Mutating a minibinder against a DUF306 domain-containing protein

The target is a DUF306 domain-containing protein from Sphingomonadales.

Target sequence: MRTALSLFAFFALSACAGSGIPRIGLGDFSALNVNGAPVTGDRPLTLRLEKEGRASGHGGCNSFSTSYTLESGERITFGPIASTRMACAPEVMEQETRYFAILSAAESYSVYGSGSLSIIAADGRAIRFRR

Starting binder: DIHIWDIRFYYNRRYRFYEITFKFRYRNRDYYGRLIIDRRGRRYLVLWYYDRRRRQWYYYGYAN

Backbone model:
Amino acid sequence: MRTALSLFAFFALSACAGSGIPRIGLGDFSALNVNGAPVTGDRPLTLRLEKEGRASGHGGCNSFSTSYTLESGERITFGPIASTRMACAPEVMEQETRYFAILSAAESYSVYGSGSLSIIAADGRAIRFRR
Amino acid sequence: DIHIWDIRFYYNRRYRFYEITFKFRYRNRDYYGRLIIDRRGRRYLVLWYYDRRRRQWYYYGYAN
């Protein structure tokens, strides 16, 4: 009995680690908050994940495009963020810069239940999204 | 030395803030800066850089 349990635990850990299919799916996400702060302004903060590692969205004031890479262990990183450079209300522009800063520093993601997603920077700042 | 050019001052009457935009070149790359000064005197600086091959402006960072 003890020998079988040890082999089972070893195989179970190996099998779980080798899934290979990312839990994050393609499509559109809208931010619920930026590092705990509610989203302000008339425009949603969005992130669209597309095929072949392309991403795009809106930061509340400016549109943006970037690339993303997924790796095992629920890791995500974003490439350089190309954006327009329009001016909006100061609080909206300040929110946009925080949003871009977190995406630029992203290291991991978490998927919750029916369509919730968090993107988490190395320093612990996060954006919480929903579909 | 860093040369700054194309310095523009703007007051946005709708949202009541000052905006200062400027360009500079550093290590053979062009940068675009936007400094926002709100009614309380708070300051936000955002920088973009230009990639000549892609012909696009990229977000670089911010400071306040």

Every structure and binding outcome here comes from prediction, and nothing was measured.

The first trial was W57→K, with the starting binder as the reference, meaning the best design so far. W57, in the binder's fifth strand, made a backbone-to-backbone hydrogen bond with target S83 and rested against target R85. The variant ranked worse, and no reliable pose was predicted for it. Lysine has the same backbone groups, so the side chain was the likely problem: a broad ring that suits an arginine neighbor had become a flexible, positive chain that could repel it.

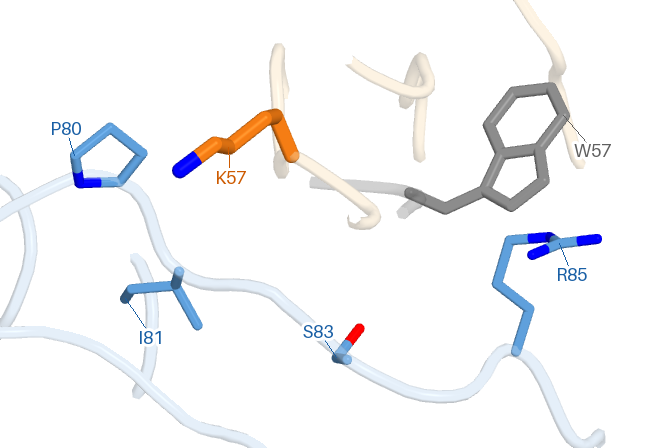
W57→K overlaid on the earlier design's pose near target S83 and R85, with the old side chain gray, the new one orange and target residues blue. Here and below, any dashes link polar atoms that lie close in one sampled model; the text counts only contacts that most of the models share.

Next came Y15→F, in a binder loop where the tyrosine lay against target C88 and A89. Predicted affinity decreased. Phenylalanine kept those contacts and reached A87 too, but elsewhere the backbone hydrogen bond between binder W57 and target S83 disappeared. Removing the hydroxyl may have shifted how the binder sat, at a cost the extra contact did not repay.

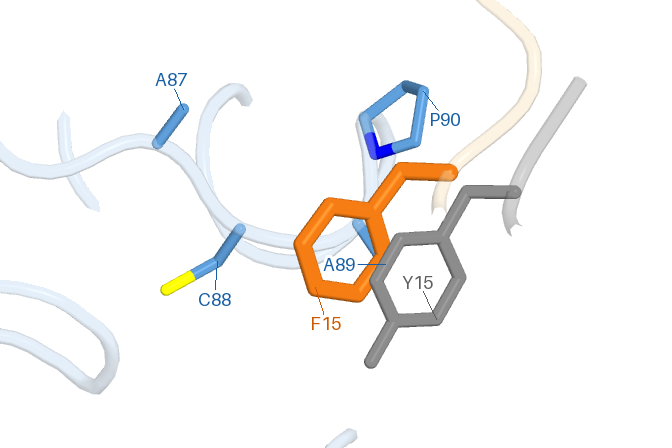
Y15→F beside target A87, C88, A89 and P90.

The third trial tested Y59→W in the fifth strand. The tyrosine shared a backbone hydrogen bond with target I81 and touched F100 on a target helix. This one ranked better and became the reference. Tryptophan preserved the hydrogen bond while packing against I81, F100 and A101, and binder Q56 gained contact with target A82. The larger ring probably covered more of the hydrophobic surface where the target's loop meets its helix.

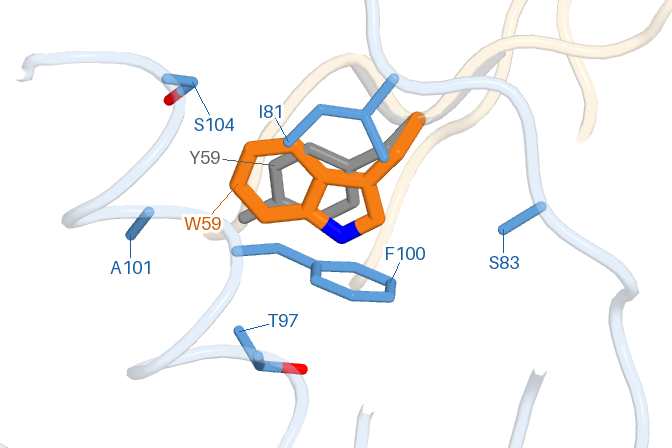
Y59→W among target I81, T97, F100 and A101.

E19→Y + W59→Y followed. E19, in the second strand, only grazed target A87, while W59 covered I81, F100 and A101. The pair ranked below the reference. Y19 did settle against A87, but Y59, though still hydrogen bonded to I81, packed only on T97 and F100. Binder Y44 also lost hydrogen bonds that it made in the reference to the backbone of target P90 and E94. Giving up the tryptophan plausibly explains the decline, given the previous trial, which leaves the effect of Y19 unknown.

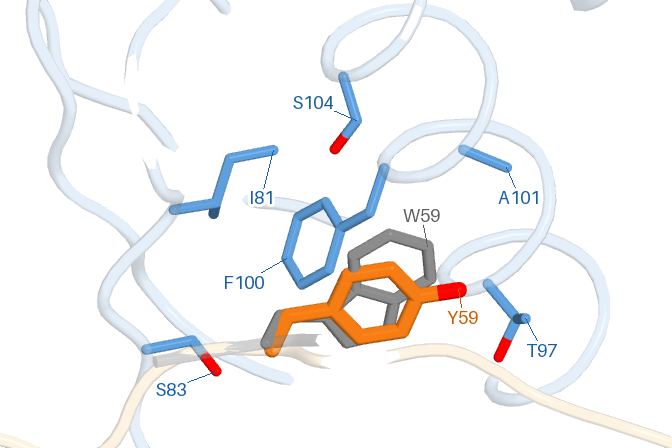
W59→Y near target I81, T97, F100 and A101.

R42→H changed a fourth-strand residue that just brushed target E94. The ranking was essentially unchanged, and the reference stayed. Histidine made no consistent contact with the target. An arginine near a glutamate can look valuable, but this one apparently contributed little.

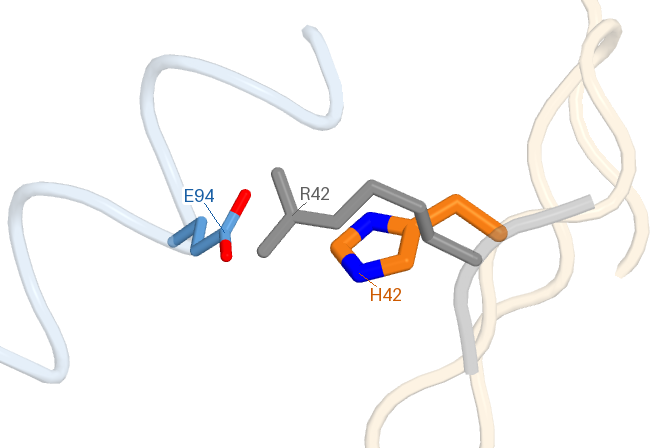
R42→H near target E94.

The next mutation was R34→M in the third strand, where the arginine hydrogen bonded to the backbone of target R85 and M86. Predicted affinity fell sharply, and the complex could not be modelled with confidence. Methionine is long like arginine but has neither its charge nor its hydrogen bond donors. The exposed backbone of this target loop probably favors a polar, positive neighbor.

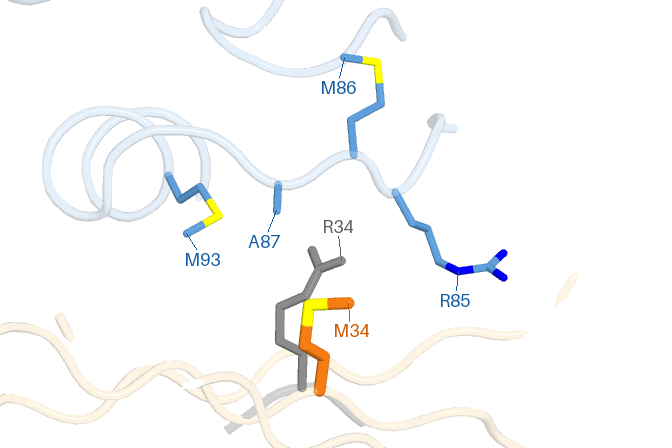
R34→M overlaid on the earlier design's pose, with target R85, M86, A87 and M93.

F17→Q + Y32→W + R34→M altered the second and third strands together. F17 lay against target P90 and M93, Y32 against R85, and R34 bonded to the backbone of R85 and M86. The combination ranked far worse and gave no dependable pose. Since R34→M had caused a large drop alone, the result says little about the other two mutations.

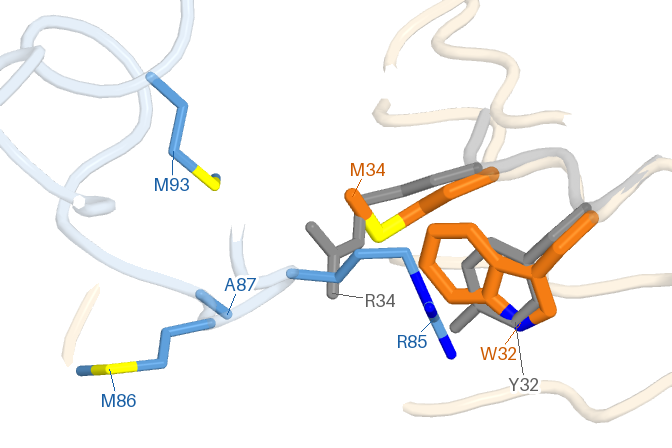
R34→M and Y32→W placed on the earlier design's pose, near target R85, M86 and A87.

F17→W was then tried by itself, enlarging the ring that touched target P90 and M93. It brought a large decrease in predicted affinity. Tryptophan lay along A87, C88, A89 and P90 but left M93. Binder R34 lost its hydrogen bond to M86, Y44 lost its bond to P90, and Q56 came away from A82. The bulkier ring seems to have displaced the binder, so more local contact came at the expense of the overall fit.

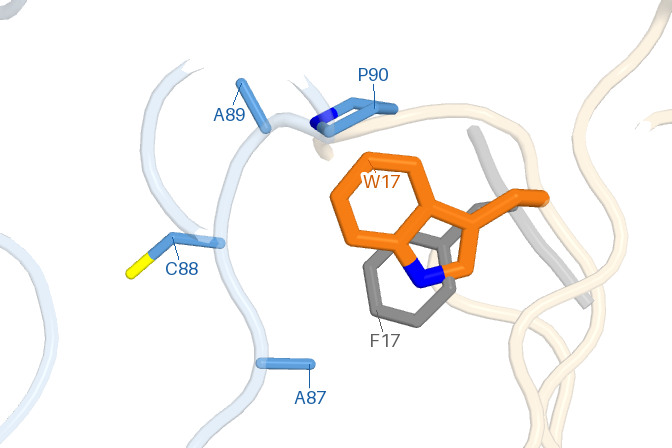
F17→W with the old binder laid onto the new pose, beside target A87, C88, A89 and P90.

Y15→L + W59→S replaced the ring on target C88 and A89 and the ring on I81, F100 and A101. The design ranked far below the reference, with no trustworthy pose. Serine would leave most of the hydrophobic patch under position 59 uncovered, which is a likely cause, although the leucine may have hurt as well.

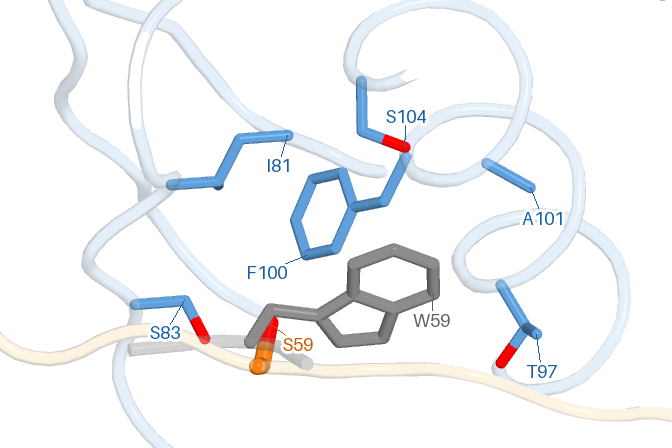
W59→S overlaid on the earlier design's pose, near target I81, F100 and A101.

The following trial combined R34→K + I36→L + Y58→N. R34 bonded to the backbone of target R85 and M86, I36 in the same strand touched M93, and Y58 in the fifth strand lay over P80, I81 and A82. Predicted affinity increased, and all three mutations were carried forward. K34 kept the hydrogen bond to R85, L36 contacted A87 as well as M93, and N58 stayed on P80 and I81. Binder F17 moved off M93 and gained A87 and C88, while Y44 exchanged its bonds to the P90 and E94 backbone for one to M93. No single mutation can take the credit, but lysine retains the charge and donor ability that methionine lacked, which may be why it was tolerated.

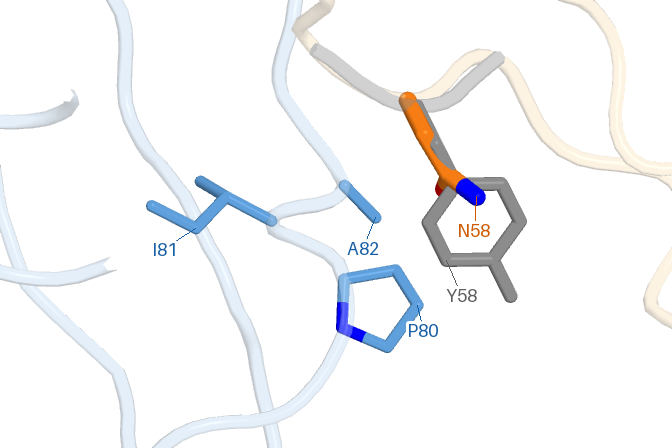
Y58→N beside target P80, I81 and A82.

Y32→F + Y44→D + Y62→W came next. Y32 touched target R85 and Y62 touched T97. Y44, in the fourth strand, packed against M93 and E94 and hydrogen bonded to T97 and the M93 backbone. This variant ranked much worse, and its placement on the target was uncertain. Aspartate is a reasonable suspect, since it would put a negative charge beside E94 and remove nonpolar cover from M93, but the three effects could not be separated.

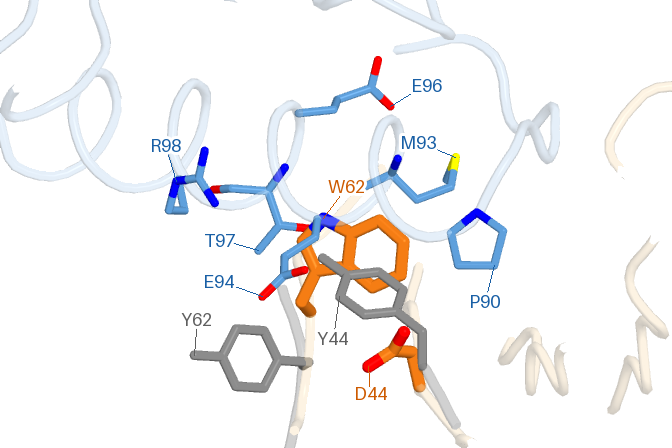
Y44→D and Y62→W placed on the earlier design's pose, near target M93, E94 and T97.

N12→E + Q56→A involved a first-strand asparagine that scarcely reached target A87 and a fifth-strand glutamine resting on A82. Predicted affinity dropped steeply, and no convincing pose emerged. Such modest contacts do not explain so large a loss, and either mutation could have been responsible.

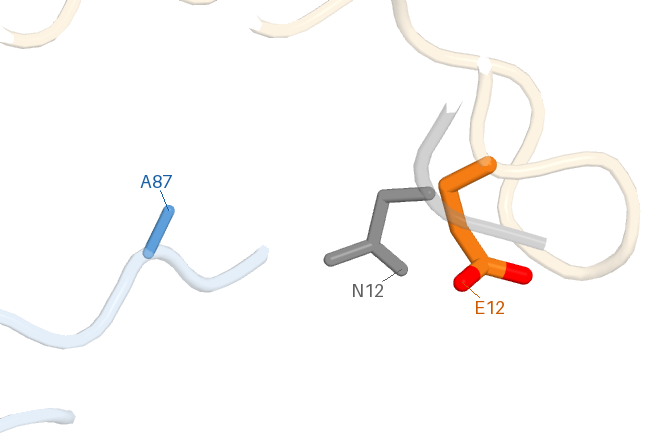
N12→E overlaid on the earlier design's pose, near target A87.

Y44→L removed the tyrosine that packed on target M93 and E94 and hydrogen bonded to M93 and T97. The variant ranked better and took over as the reference. Leucine kept the packing on M93 and E94 without the hydrogen bonds. Binder K34 gained contact with M86 and V46 with T97, while L36 left A87. A compact hydrophobic side chain probably let the binder's sheet sit more comfortably against the helix. Hydrogen bonds at an interface replace bonds to water, so they can be worth less than they appear.

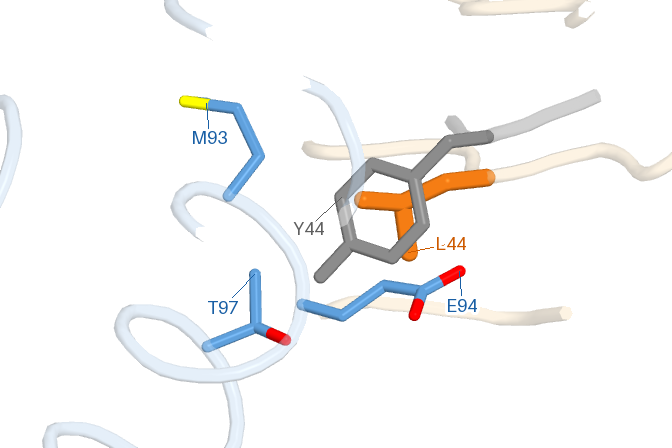
Y44→L against target M93, E94 and T97.

In F17→E + W59→F, the outgoing phenylalanine touched target A87, C88 and P90, and the tryptophan packed on I81, T97, F100 and A101. The result ranked far worse and lacked a reliable pose. Both mutations could have contributed, as glutamate brought charge to a largely nonpolar stretch and phenylalanine offered less surface at position 59.

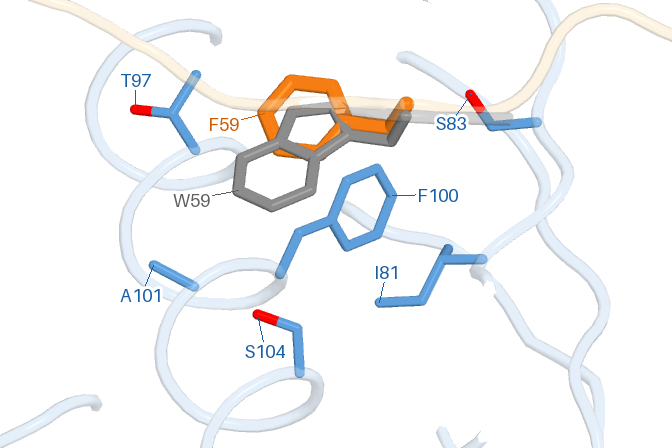
W59→F overlaid on the earlier design's pose, among target I81, T97, F100 and A101.

Y15→L + W48→S was the next pair. Y15 now touched target A89, and W48, in the fourth strand, hydrogen bonded to S83 and lay against R85. There was a large fall in predicted affinity, with the binding mode left unresolved. Serine is probably too short to replace either role of the tryptophan. However, Y15→L had also been part of an earlier large drop and was never tested alone, so the blame remains open.

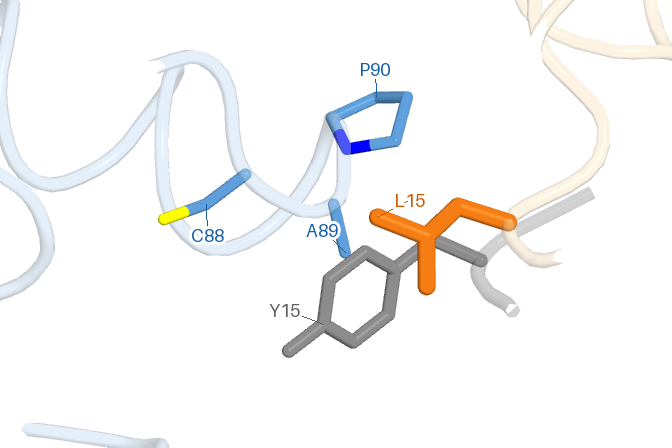
Y15→L near target C88, A89 and P90.

Y32→L swapped out the third-strand ring lying against target R85. It ranked about level with the reference and was not kept. Leucine still packed on R85. Binder F17 gained A89 and E19 gained A87, while K34 lost its hydrogen bond to the R85 backbone. Position 32 apparently did not need an aromatic ring, and these small rearrangements may have cancelled out.

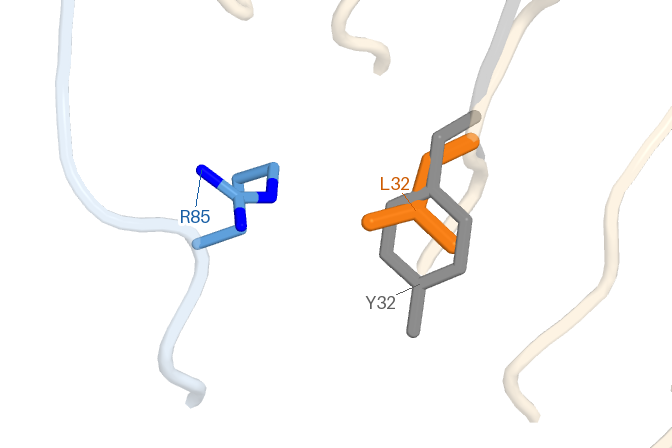
Y32→L beside target R85.

H3→R + Y32→E paired a mutation at a binder loop residue that had no steady target contact with another replacement of the tyrosine on R85. Predicted affinity rose, making this the new reference. R3 also made no lasting contact, whereas E32 packed against R85 and formed a salt bridge with it. The changes at binder F17, E19 and K34 matched those seen with leucine, so the salt bridge is the likeliest source of the gain. An indirect effect of R3 cannot be excluded.

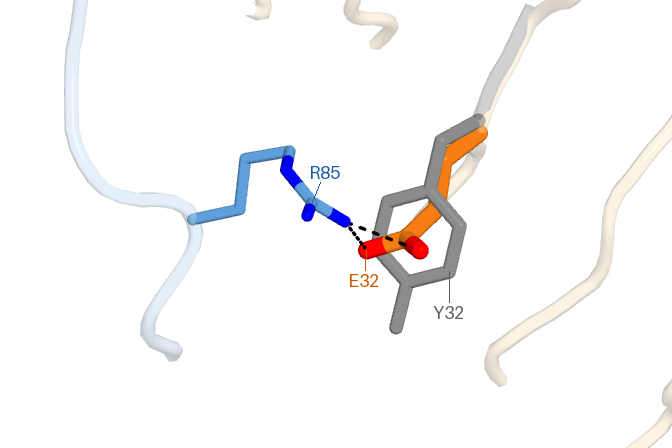
Y32→E beside target R85.

W57→Y tested a smaller aromatic at the residue that paired with the backbone of target S83 and packed on R85. It ranked far worse, and no pose could be assigned with confidence. Together with the lysine result, this suggests that the size and shape of tryptophan mattered here, perhaps by holding the strand against the target loop.

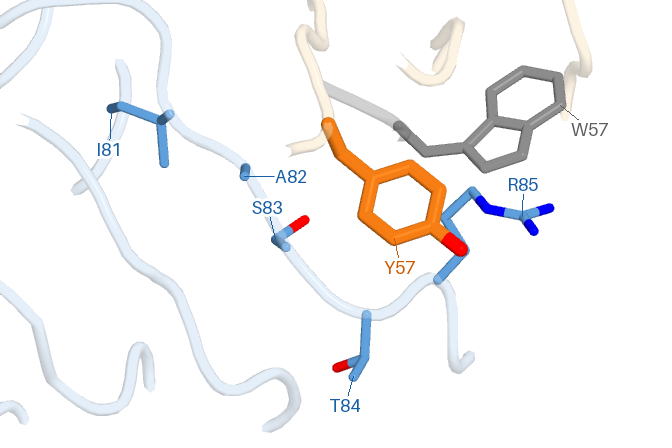
W57→Y overlaid on the earlier design's pose, near target S83, T84 and R85.

The best design overall was therefore the one from the H3→R + Y32→E trial, carrying H3→R + Y32→E + R34→K + I36→L + Y44→L + Y58→N + Y59→W. It ranked far better than the starting binder, and its interface was predicted with confidence.

Final binder: DIRIWDIRFYYNRRYRFYEITFKFRYRNRDYEGKLLIDRRGRRLLVLWYYDRRRRQWNWYGYAN

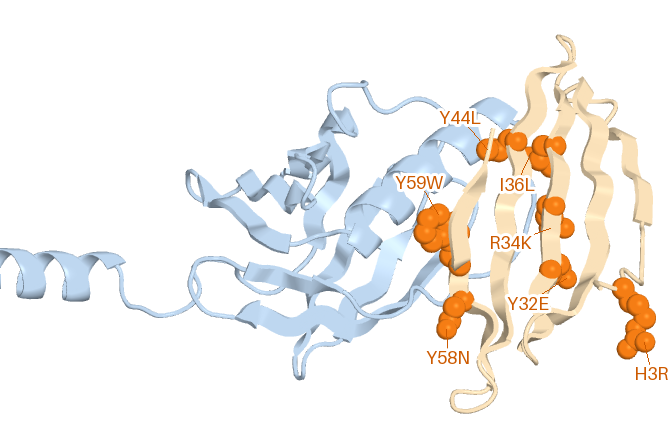
The whole final complex, with the target pale blue, the binder pale orange and side chains that differ from the start shown as orange spheres.

For this target, the predictions favor a binder strand that pairs with the backbone of target I81 and S83, with tryptophan at binder positions 57 and 59. W57 lies against R85, and W59 covers I81, T97, F100 and A101. Around R85, they also favor an acidic partner at binder position 32, and the best design retained W48, which hydrogen bonds to S83. At position 34, beside target R85 and M86, lysine or arginine is preferred to methionine, even though the final lysine packed on M86 without a hydrogen bond.

Along the target helix at M93, E94 and T97, the predictions favor compact hydrophobic side chains, supplied by binder L36, L44 and V46, with the clearest evidence for L44. Near target C88, A89 and P90, they favor keeping Y15 and F17. The changes to avoid are shrinking the tryptophans at 57 and 59, enlarging F17 to tryptophan, removing the hydroxyl of Y15 and making position 34 nonpolar. Acidic residues at binder positions 12, 17 and 44 also deserve caution, though each was tried only alongside other mutations.